# Fitting a minibinder to a peptidase C39-like domain

The site on this peptidase C39-like domain-containing protein from Desulfovibrionaceae mixed aromatic and aliphatic side chains with charged ones, spread over helices and loops. A binder had to cover the oily surface without stranding polar groups away from water.

Target sequence: MQPFYQGKIDNFCAMYAVLNALQVLFNLGPLQARRIFNRTLSAQAADPEEFSRILEHRTDYTALVDFMLDDVRRHEFPALQVRAPFDANAGSEEVWETLRSCARPPMPLVSVFRFLRIAPPSEKPYVDHWTVGHYMDMEGLHFLDCSLEAGALYCLPYAKLTDAWRPLSREYVVIPPESVRILSHARSFGLPL

The starting minibinder had 88 residues and met the target with its first helix, its third helix and a long loop.

Starting sequence: GLEDIVDRLYDAIKKEADDADDEDVKEINSAIKKAKNSAKNAEDAPVFGPAFFDDDDDDDDPFSAFLKQLKKLFKLYRKLKRRRRRRR

Predicted starting complex, target first:
């Protein structure tokens, strides 16, 4: 499956992550994805202060993700179910287990989340990005990622994942637990639950 | 469509530009025209296909070009908003 790519403008990675998750879950096509993207942009443009924060990387993209997921549930995919299982205090081990359970066939689940890449000795992330947890194998969690940038992360090994308060000595990844959204399709493999 | 996005931003700009001088009005009109033209060019362009990257050409795809025009238009909005606050 080929992701919807964001191109040269990276301010909307969270929106592309939602569209790519919908591609996995509902086989969303490019024309429908364009309509959803444009509708979301139009809604954000109604509030120029919020649109400014998006264009300056100064907004809570989690709220944009939630708006977009609610909007598509109302318009295109009424079978879409969304969970936000964690607050900010959840540990990376619990997050990993949840993402792992979502990535197992034949589960009709997909995850959308924010991740930060930190390269010691700097404590400032050099990547702050939104992506899709697609599938898991022996190498780690594979992303369906909208970025074609050099240095993009397409597979996360467990050993690189840690909590924000537990930095590692080598390059590591943090997933803010409150960013995690688990998407499901009510009618698929849930019969009989 | 995409032109509707430009129209909504123009409405917001008009609210912040009630005391704009002639230079700012000219700048606003030029930015709106450029943004609407880029919206037309991007309306039917592929938004999500792979980009071609085998050379060092700086040309943007039509959708990226549209988003750059939106960023320019919003920079103008912020400039006008800061100017209005200073006068108060």
């Amino acid at each position: 499956m080929q992701p919807f790519y964001q191109g040269k403008i990276d301010n909307f990675c969270a929106m592309y992550a939602v569209l790519n998750a919908l591609q996995v879950l509902f086989n969303l096509g490019p024309l429908q994805a364009r309509r959803i993207f444009n509708r979301t942009l139009s809604a954000q443009a109604a509030d120029p202060e919020e649109f400014s924060r998006i264009l300056e990387h100064r907004t809570d993209y989690t709220a944009l993700v939630d708006f977009m997921l609610d909007d598509v549930r109302r318009h295109e995919f009424p079978a879409l179910q969304v969970r936000a299982p964690f607050d900010a205090n959840a540990g990376s081990e619990e997050v990993w287990e949840t993402l792992r359970s979502c990535a197992r066939p034949p589960m009709p689940l997909v995850s959308v989340f924010r991740f930060l890449r930190i390269a010691p000795p700097s404590e400032k992330p050099y990547v702050d990005h939104w992506t899709v947890g697609h599938y898991m194998d022996m190498e780690g969690l594979h992303f369906l990622d909208c970025s074609l940038e050099a240095g993009a992360l397409y597979c996360l090994p467990y050993a690189k994942l840690t909590d924000a308060w537990r930095p590692l000595s080598r390059e590591y990844v943090v997933i803010p637990p409150e960013s995690v959204r688990i998407l499901s399709h009510a009618r698929s493999f849930g019969l009989p639950l | 469509g995409l032109e509707d996005i430009v129209d909504r931003l123009y409405d917001a700009i008009k609210k912040e530009a009630d005391d704009a001088d002639d230079e700012d009005v000219k700048e606003i009109n030029s930015a709106i025209k450029k943004a609407k033209n880029s919206a037309k060019n991007a309306e039917d362009a592929p938004v999500f296909g792979p980009a071609f990257f085998d050379d060092d050409d700086d040309d943007d795809d039509p959708f990226s070009a549209f988003l750059k025009q939106l960023k320019k238009l919003f920079k103008l909005y912020r400039k006008l908003k800061r100017r209005r606050r200073r006068r108060r």

All structures and binding effects here were computed, so they are plausible estimates rather than measurements. Each candidate was compared with the parent sequence, the best design up to that point.

## The first helix and the long loop

The first candidate, I5E/K71H, was predicted to be severely damaging. Binder I5 had rested against target L41 and S42, while binder K71 had hydrogen-bonded to target N11 and touched L55. The new complex could not be modelled reliably. Placing a carboxylate against leucine was a plausible cause, though the two changes were not separated.

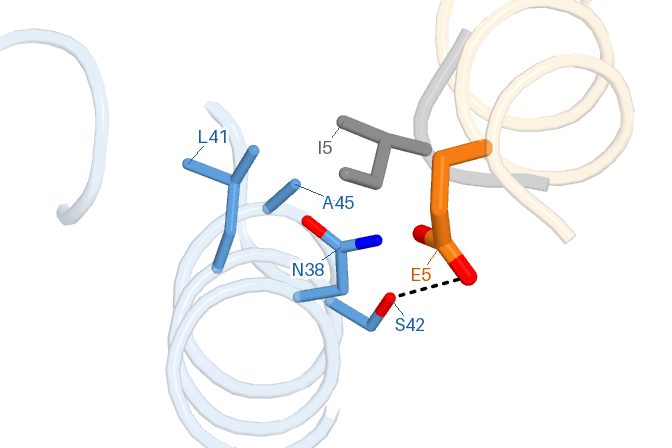
I5E near target N38, L41, S42 and A45, with the old side chain gray, the new one orange and target residues blue. Dashes in these pictures mark polar contacts in a single prediction; a bond that most other predictions lack is treated as absent in the text.

With V47I, computed binding went up. In the binder's loop, valine had touched target R34; isoleucine also reached F37, and its backbone hydrogen-bonded to target Y16. The extra carbon probably filled this partly aromatic surface better. This candidate became the parent sequence.

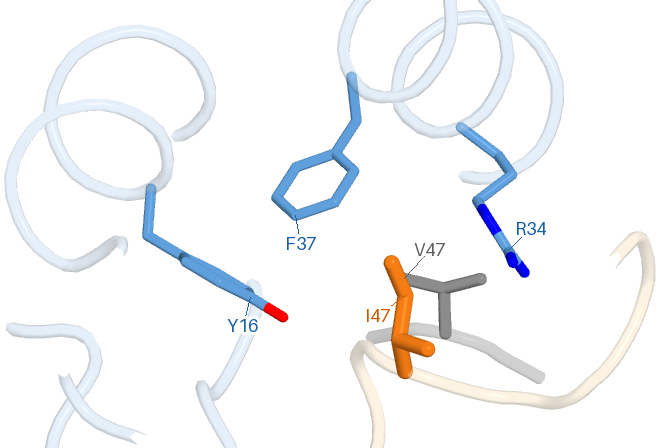
V47I beside target Y16, R34 and F37.

R8H/D60H was predicted to bind more tightly and was carried forward. Binder R8 had hydrogen-bonded to target S42 and touched A45, whereas histidine lay against A45 and A46. Binder position 60 had no stable contact before or after, and the backbone of binder E43 gained a hydrogen bond to target N38. A compact ring may have suited the small alanines, but neither change could be credited alone.

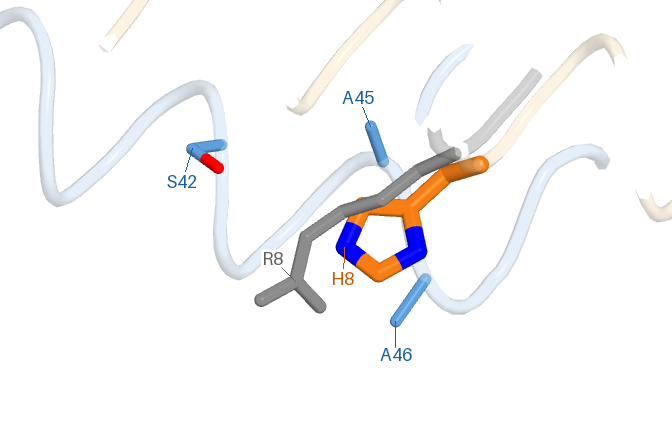
R8H beside target S42, A45 and A46.

A45V/F48G/S64D/F74I was predicted to be advantageous and became the next parent sequence. Binder V45 kept the backbone hydrogen bond to target R34, and D64 settled against target I9. Glycine gave up the contacts of binder F48 with target Y16, L19, A33 and R34, while I74 retained only target S52 from the patch its predecessor had covered. Those losses did not explain a gain, but the loop may have reseated: binder P46 now met target P30 and L31, and I47 lay on much of the surface F48 had left.

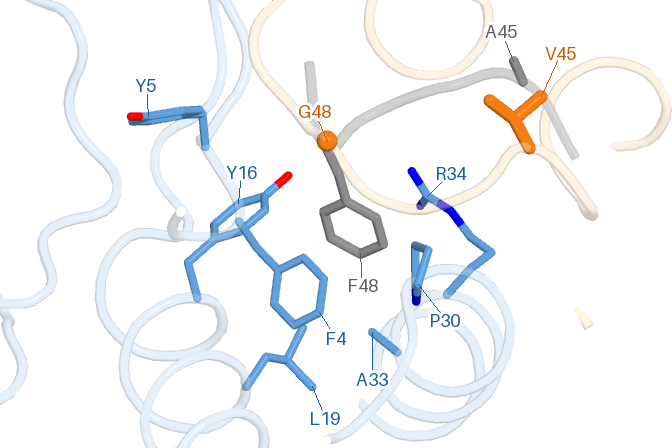
F48G and A45V near target F4, Y16, L19, A33 and R34.

Computed binding went down with G1Q/D4T/V45Y/P46F. Binder positions 1 and 4 made little contact in either form. Y45 added a hydrogen bond to target N38, but binder L2 and E43 lost their contacts with that residue, and F46 kept target P30 while losing L31. Proline's rigidity may have helped shape the loop.

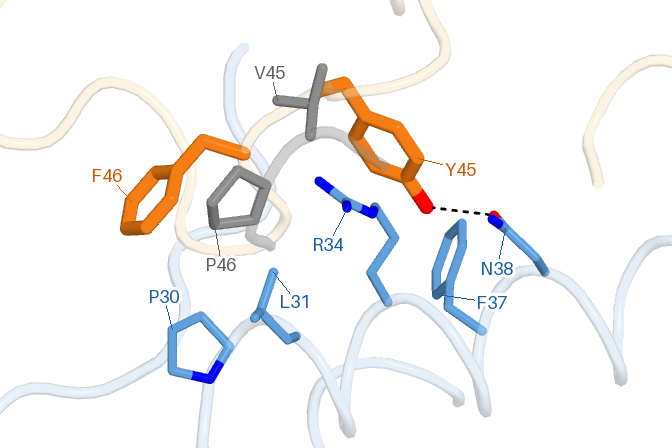
V45Y and P46F near target P30, L31, R34 and N38.

D4R/I5M/I47W/K81E was predicted to bind far more weakly. Binder R4 found no partner, and M5 lost target F51. W47 kept target F4 and R34 but lost Y16, A33, F37 and the backbone hydrogen bond to P30, suggesting that the indole was too large. Binder E81 turned a salt bridge with target E49 into a like-charge pairing. Any of these losses could have contributed.

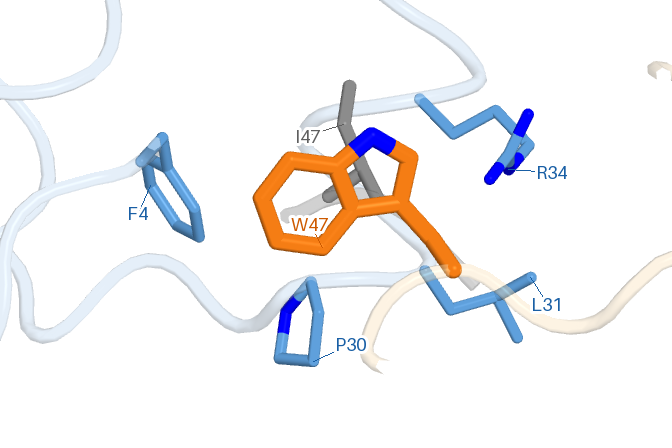
I47W near target F4, P30, L31 and R34, with the old binder overlaid on the new pose.

P50K left computed binding about level and was not adopted. The binder's proline had lain against target Q2 and Y5, which lysine only grazed, so those contacts seemed to matter little.

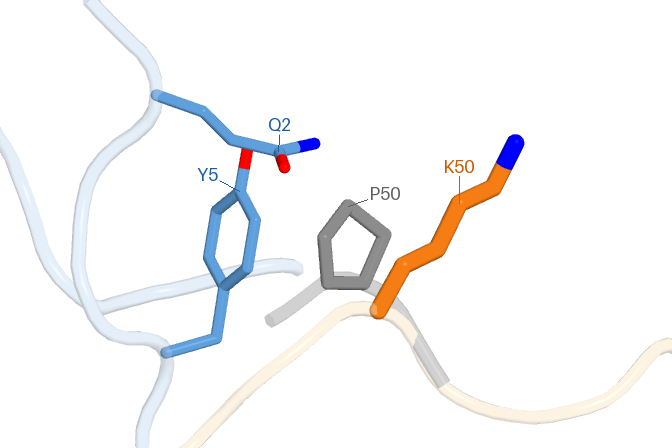
P50K beside target Q2 and Y5.

## The third helix and the rest of the interface

For L2E/I74P, computed binding fell sharply. Binder E2 stayed against target N38 and added a hydrogen bond to it and a salt bridge to R34. P74 touched target L55 and E56 as well as S52. These added contacts did not explain the fall. Proline lacks the amide hydrogen that a helix needs, so it may have distorted the binder's third helix.

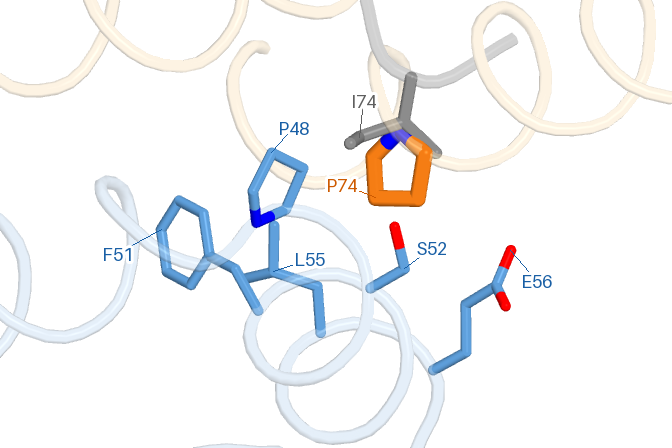
I74P near target F51, S52, L55 and E56.

G1H/K68A was predicted to bind more weakly. Binder position 1 remained at the fringe of target S42, but alanine scarcely reached target I9, which K68 had covered. Binder F63 also lost target F12. The hydrocarbon stem of lysine may have provided useful nonpolar contact.

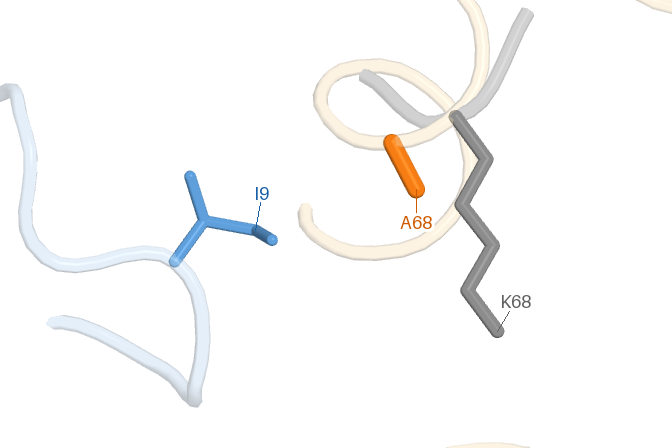
K68A beside target I9.

G1S/Y77L was predicted to be tolerated, and the parent sequence stayed. Binder S1 made a backbone hydrogen bond to target S42. L77 lost tyrosine's contact and hydrogen bond with target E49 and only brushed P48. Either these effects offset each other or both were small.

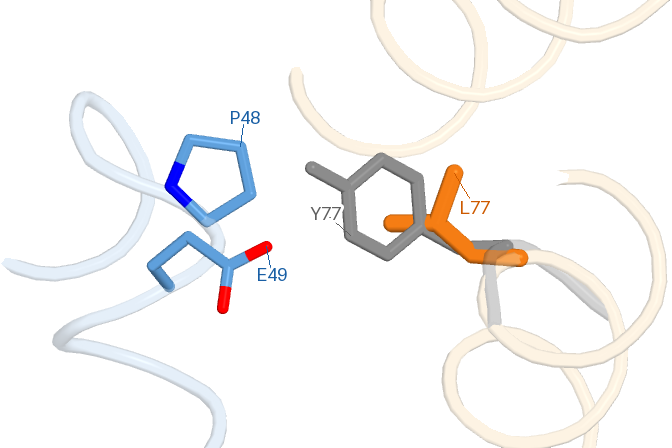
Y77L beside target P48 and E49.

I47L made no appreciable difference to computed binding and was not kept. Leucine preserved the contacts with target F4, Y16, A33, R34 and F37, along with the backbone hydrogen bond to P30. The pocket apparently accepted either branching pattern at this size.

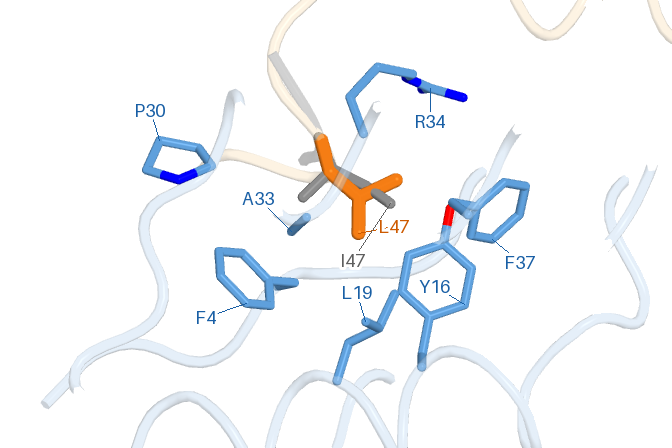
I47L among target F4, Y16, P30, A33, R34 and F37.

E43I/G48I/D64E/I74T lowered computed binding. Binder position 43 lost its backbone hydrogen bond to target N38, and I48 merely skimmed target Y5. E64 left target I9 for G7 and the backbone of K8, and binder K68 lost I9 too. T74 reached target F51 and L55, but brought a hydroxyl to that nonpolar surface. Uncovering I9 was one possible cost among several.

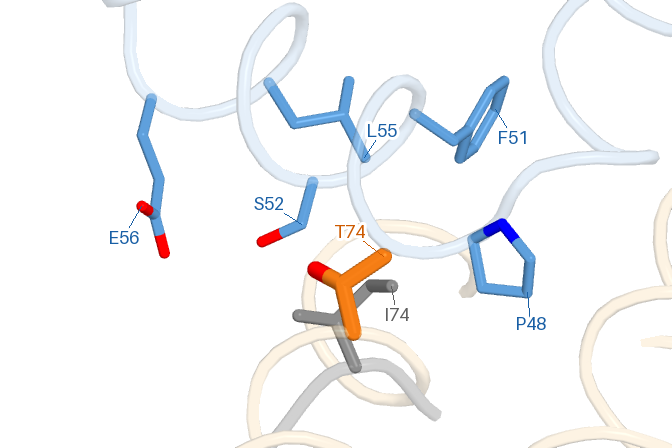
I74T near target F51, S52 and L55.

E3L/I32V/P50K/D64V was predicted to be neutral and was set aside. Binder positions 3 and 32 had no lasting target contact, and K50 only grazed target Q2. Valine touched target I9 as aspartate had, suggesting that binder position 64 did not need a charge.

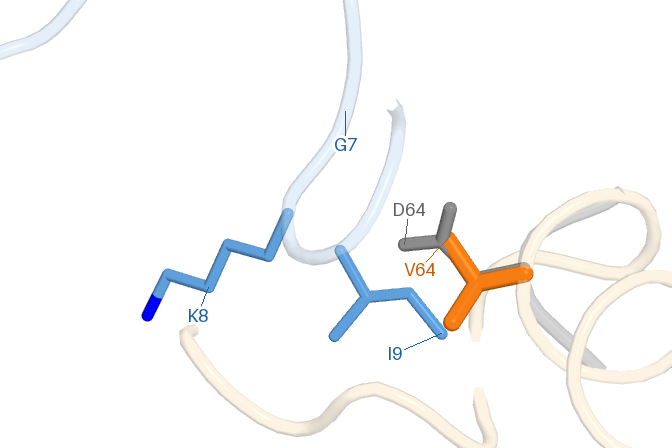
D64V near target G7, K8 and I9.

L67N/L70F was predicted to be strongly damaging. Binder L67 had lain against target I9, D10 and F12, whereas asparagine kept only I9. F70 retained target F51 and added L55. A polar amide probably suited this oily patch poorly, although crowding by the larger ring could not be excluded.

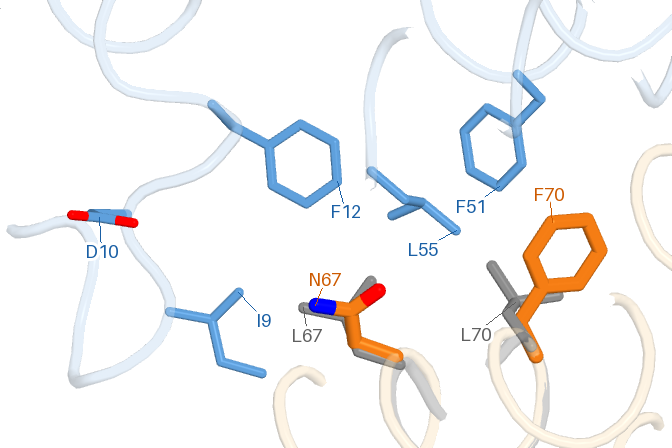
L67N and L70F near target I9, D10, F12, F51 and L55.

Computed binding held steady with K71T, which was not retained. In the parent sequence, binder K71 only brushed target I9, so threonine had little to lose. Lysine's dispensability here also made I5E the likelier source of damage in the first candidate.

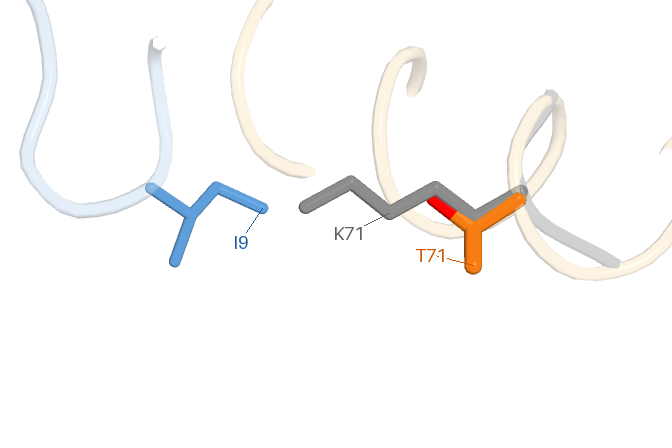
K71T near target I9.

L67I/Y77F/R78K/K81L was predicted to bind more weakly. Binder I67 kept target I9 and F12 but lost D10. F77 could not hydrogen-bond to target E49, and L81 could not form a salt bridge with it. Binder K78 preserved the salt bridge to target E56 but lost the hydrogen bond to S52. Shedding these polar interactions together may have been costly.

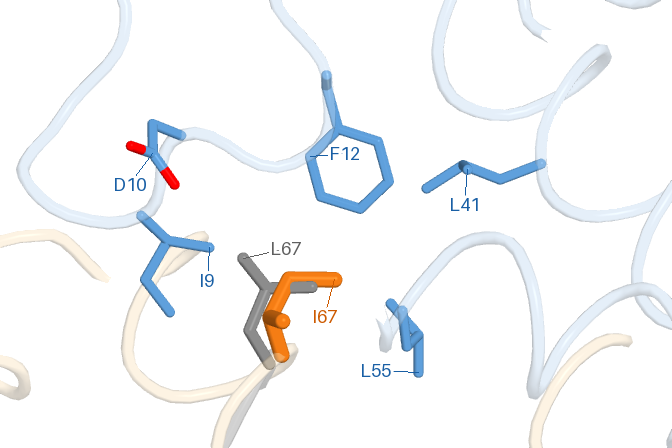
L67I near target I9, D10 and F12.

I5V/K26A/I47V/G48Q was predicted to be tolerated, without displacing the parent sequence. Binder V5 kept target L41, S42, A45 and F51, position 26 had no stable contact, and Q48 stayed as peripheral as glycine. V47 lost target F37 but kept the rest of the pocket. Isoleucine's earlier advantage over valine therefore may have depended on the surrounding sequence.

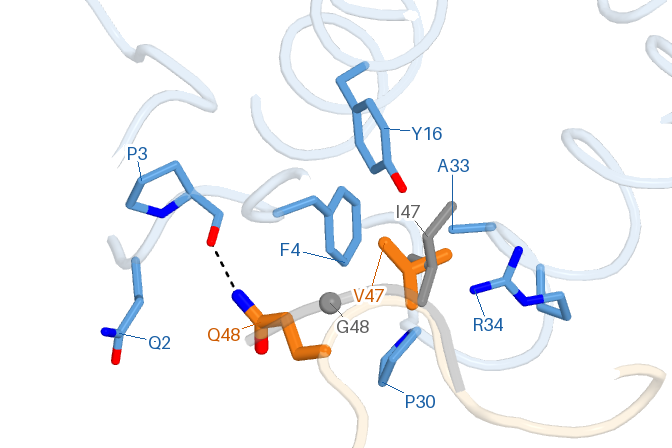
I47V and G48Q near target P3, F4, Y16, P30, A33 and R34.

Y77L alone left computed binding essentially unchanged and was not adopted. Leucine again lost the hydrogen bond to target E49 and made only faint contact with P48, so the binder's tyrosine appeared dispensable even without G1S.

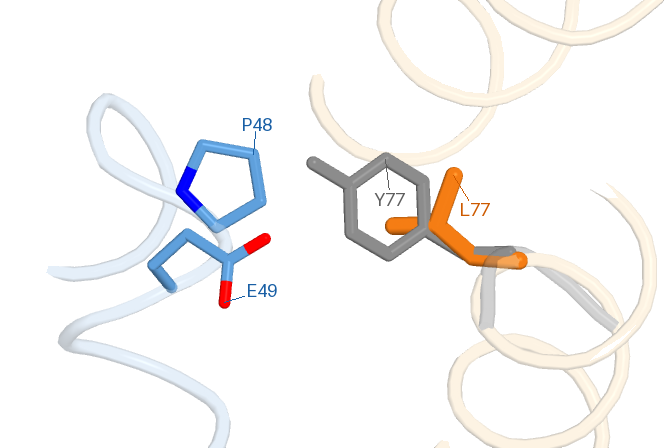
Y77L on its own beside target P48 and E49.

## The whole interface

The best design came from the fourth candidate and carried R8H/A45V/V47I/F48G/D60H/S64D/F74I. It was predicted to bind far more tightly than the start, with a confidently modelled interface.

Final sequence: GLEDIVDHLYDAIKKEADDADDEDVKEINSAIKKAKNSAKNAEDVPIGGPAFFDDDDDDHDPFDAFLKQLKKLIKLYRKLKRRRRRRR

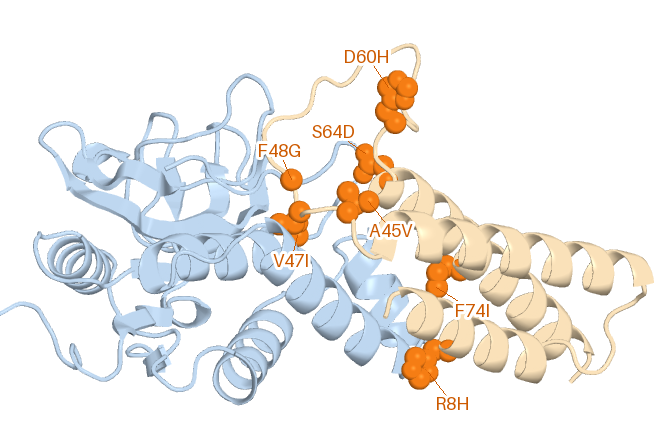
The final complex, with the target pale blue, the binder pale orange and side chains that differ from the start as orange spheres.

The predictions favored a medium aliphatic residue, isoleucine or leucine, at binder position 47, set among target F4, Y16, A33, R34 and F37. Around it, the loop's backbone hydrogen-bonded to target P30 and R34, with proline at binder position 46 and no need for an aromatic ring at 48.

On the binder's helices, the favored pattern was isoleucine or valine at 5 against target L41 and F51, histidine at 8 over target A45 and A46, and leucines at 67 and 70 against target F12 and F51. Binder F63 and K68 covered target F37 and I9, while R78 and K81 paired with target E56 and E49. Binder positions 50, 71 and 77 accepted substitution.

The changes to avoid, all inferred from candidates with several changes, were charged or polar groups at binder positions 5 and 67, tryptophan at 47, proline within the third helix, and an acidic residue facing target E49.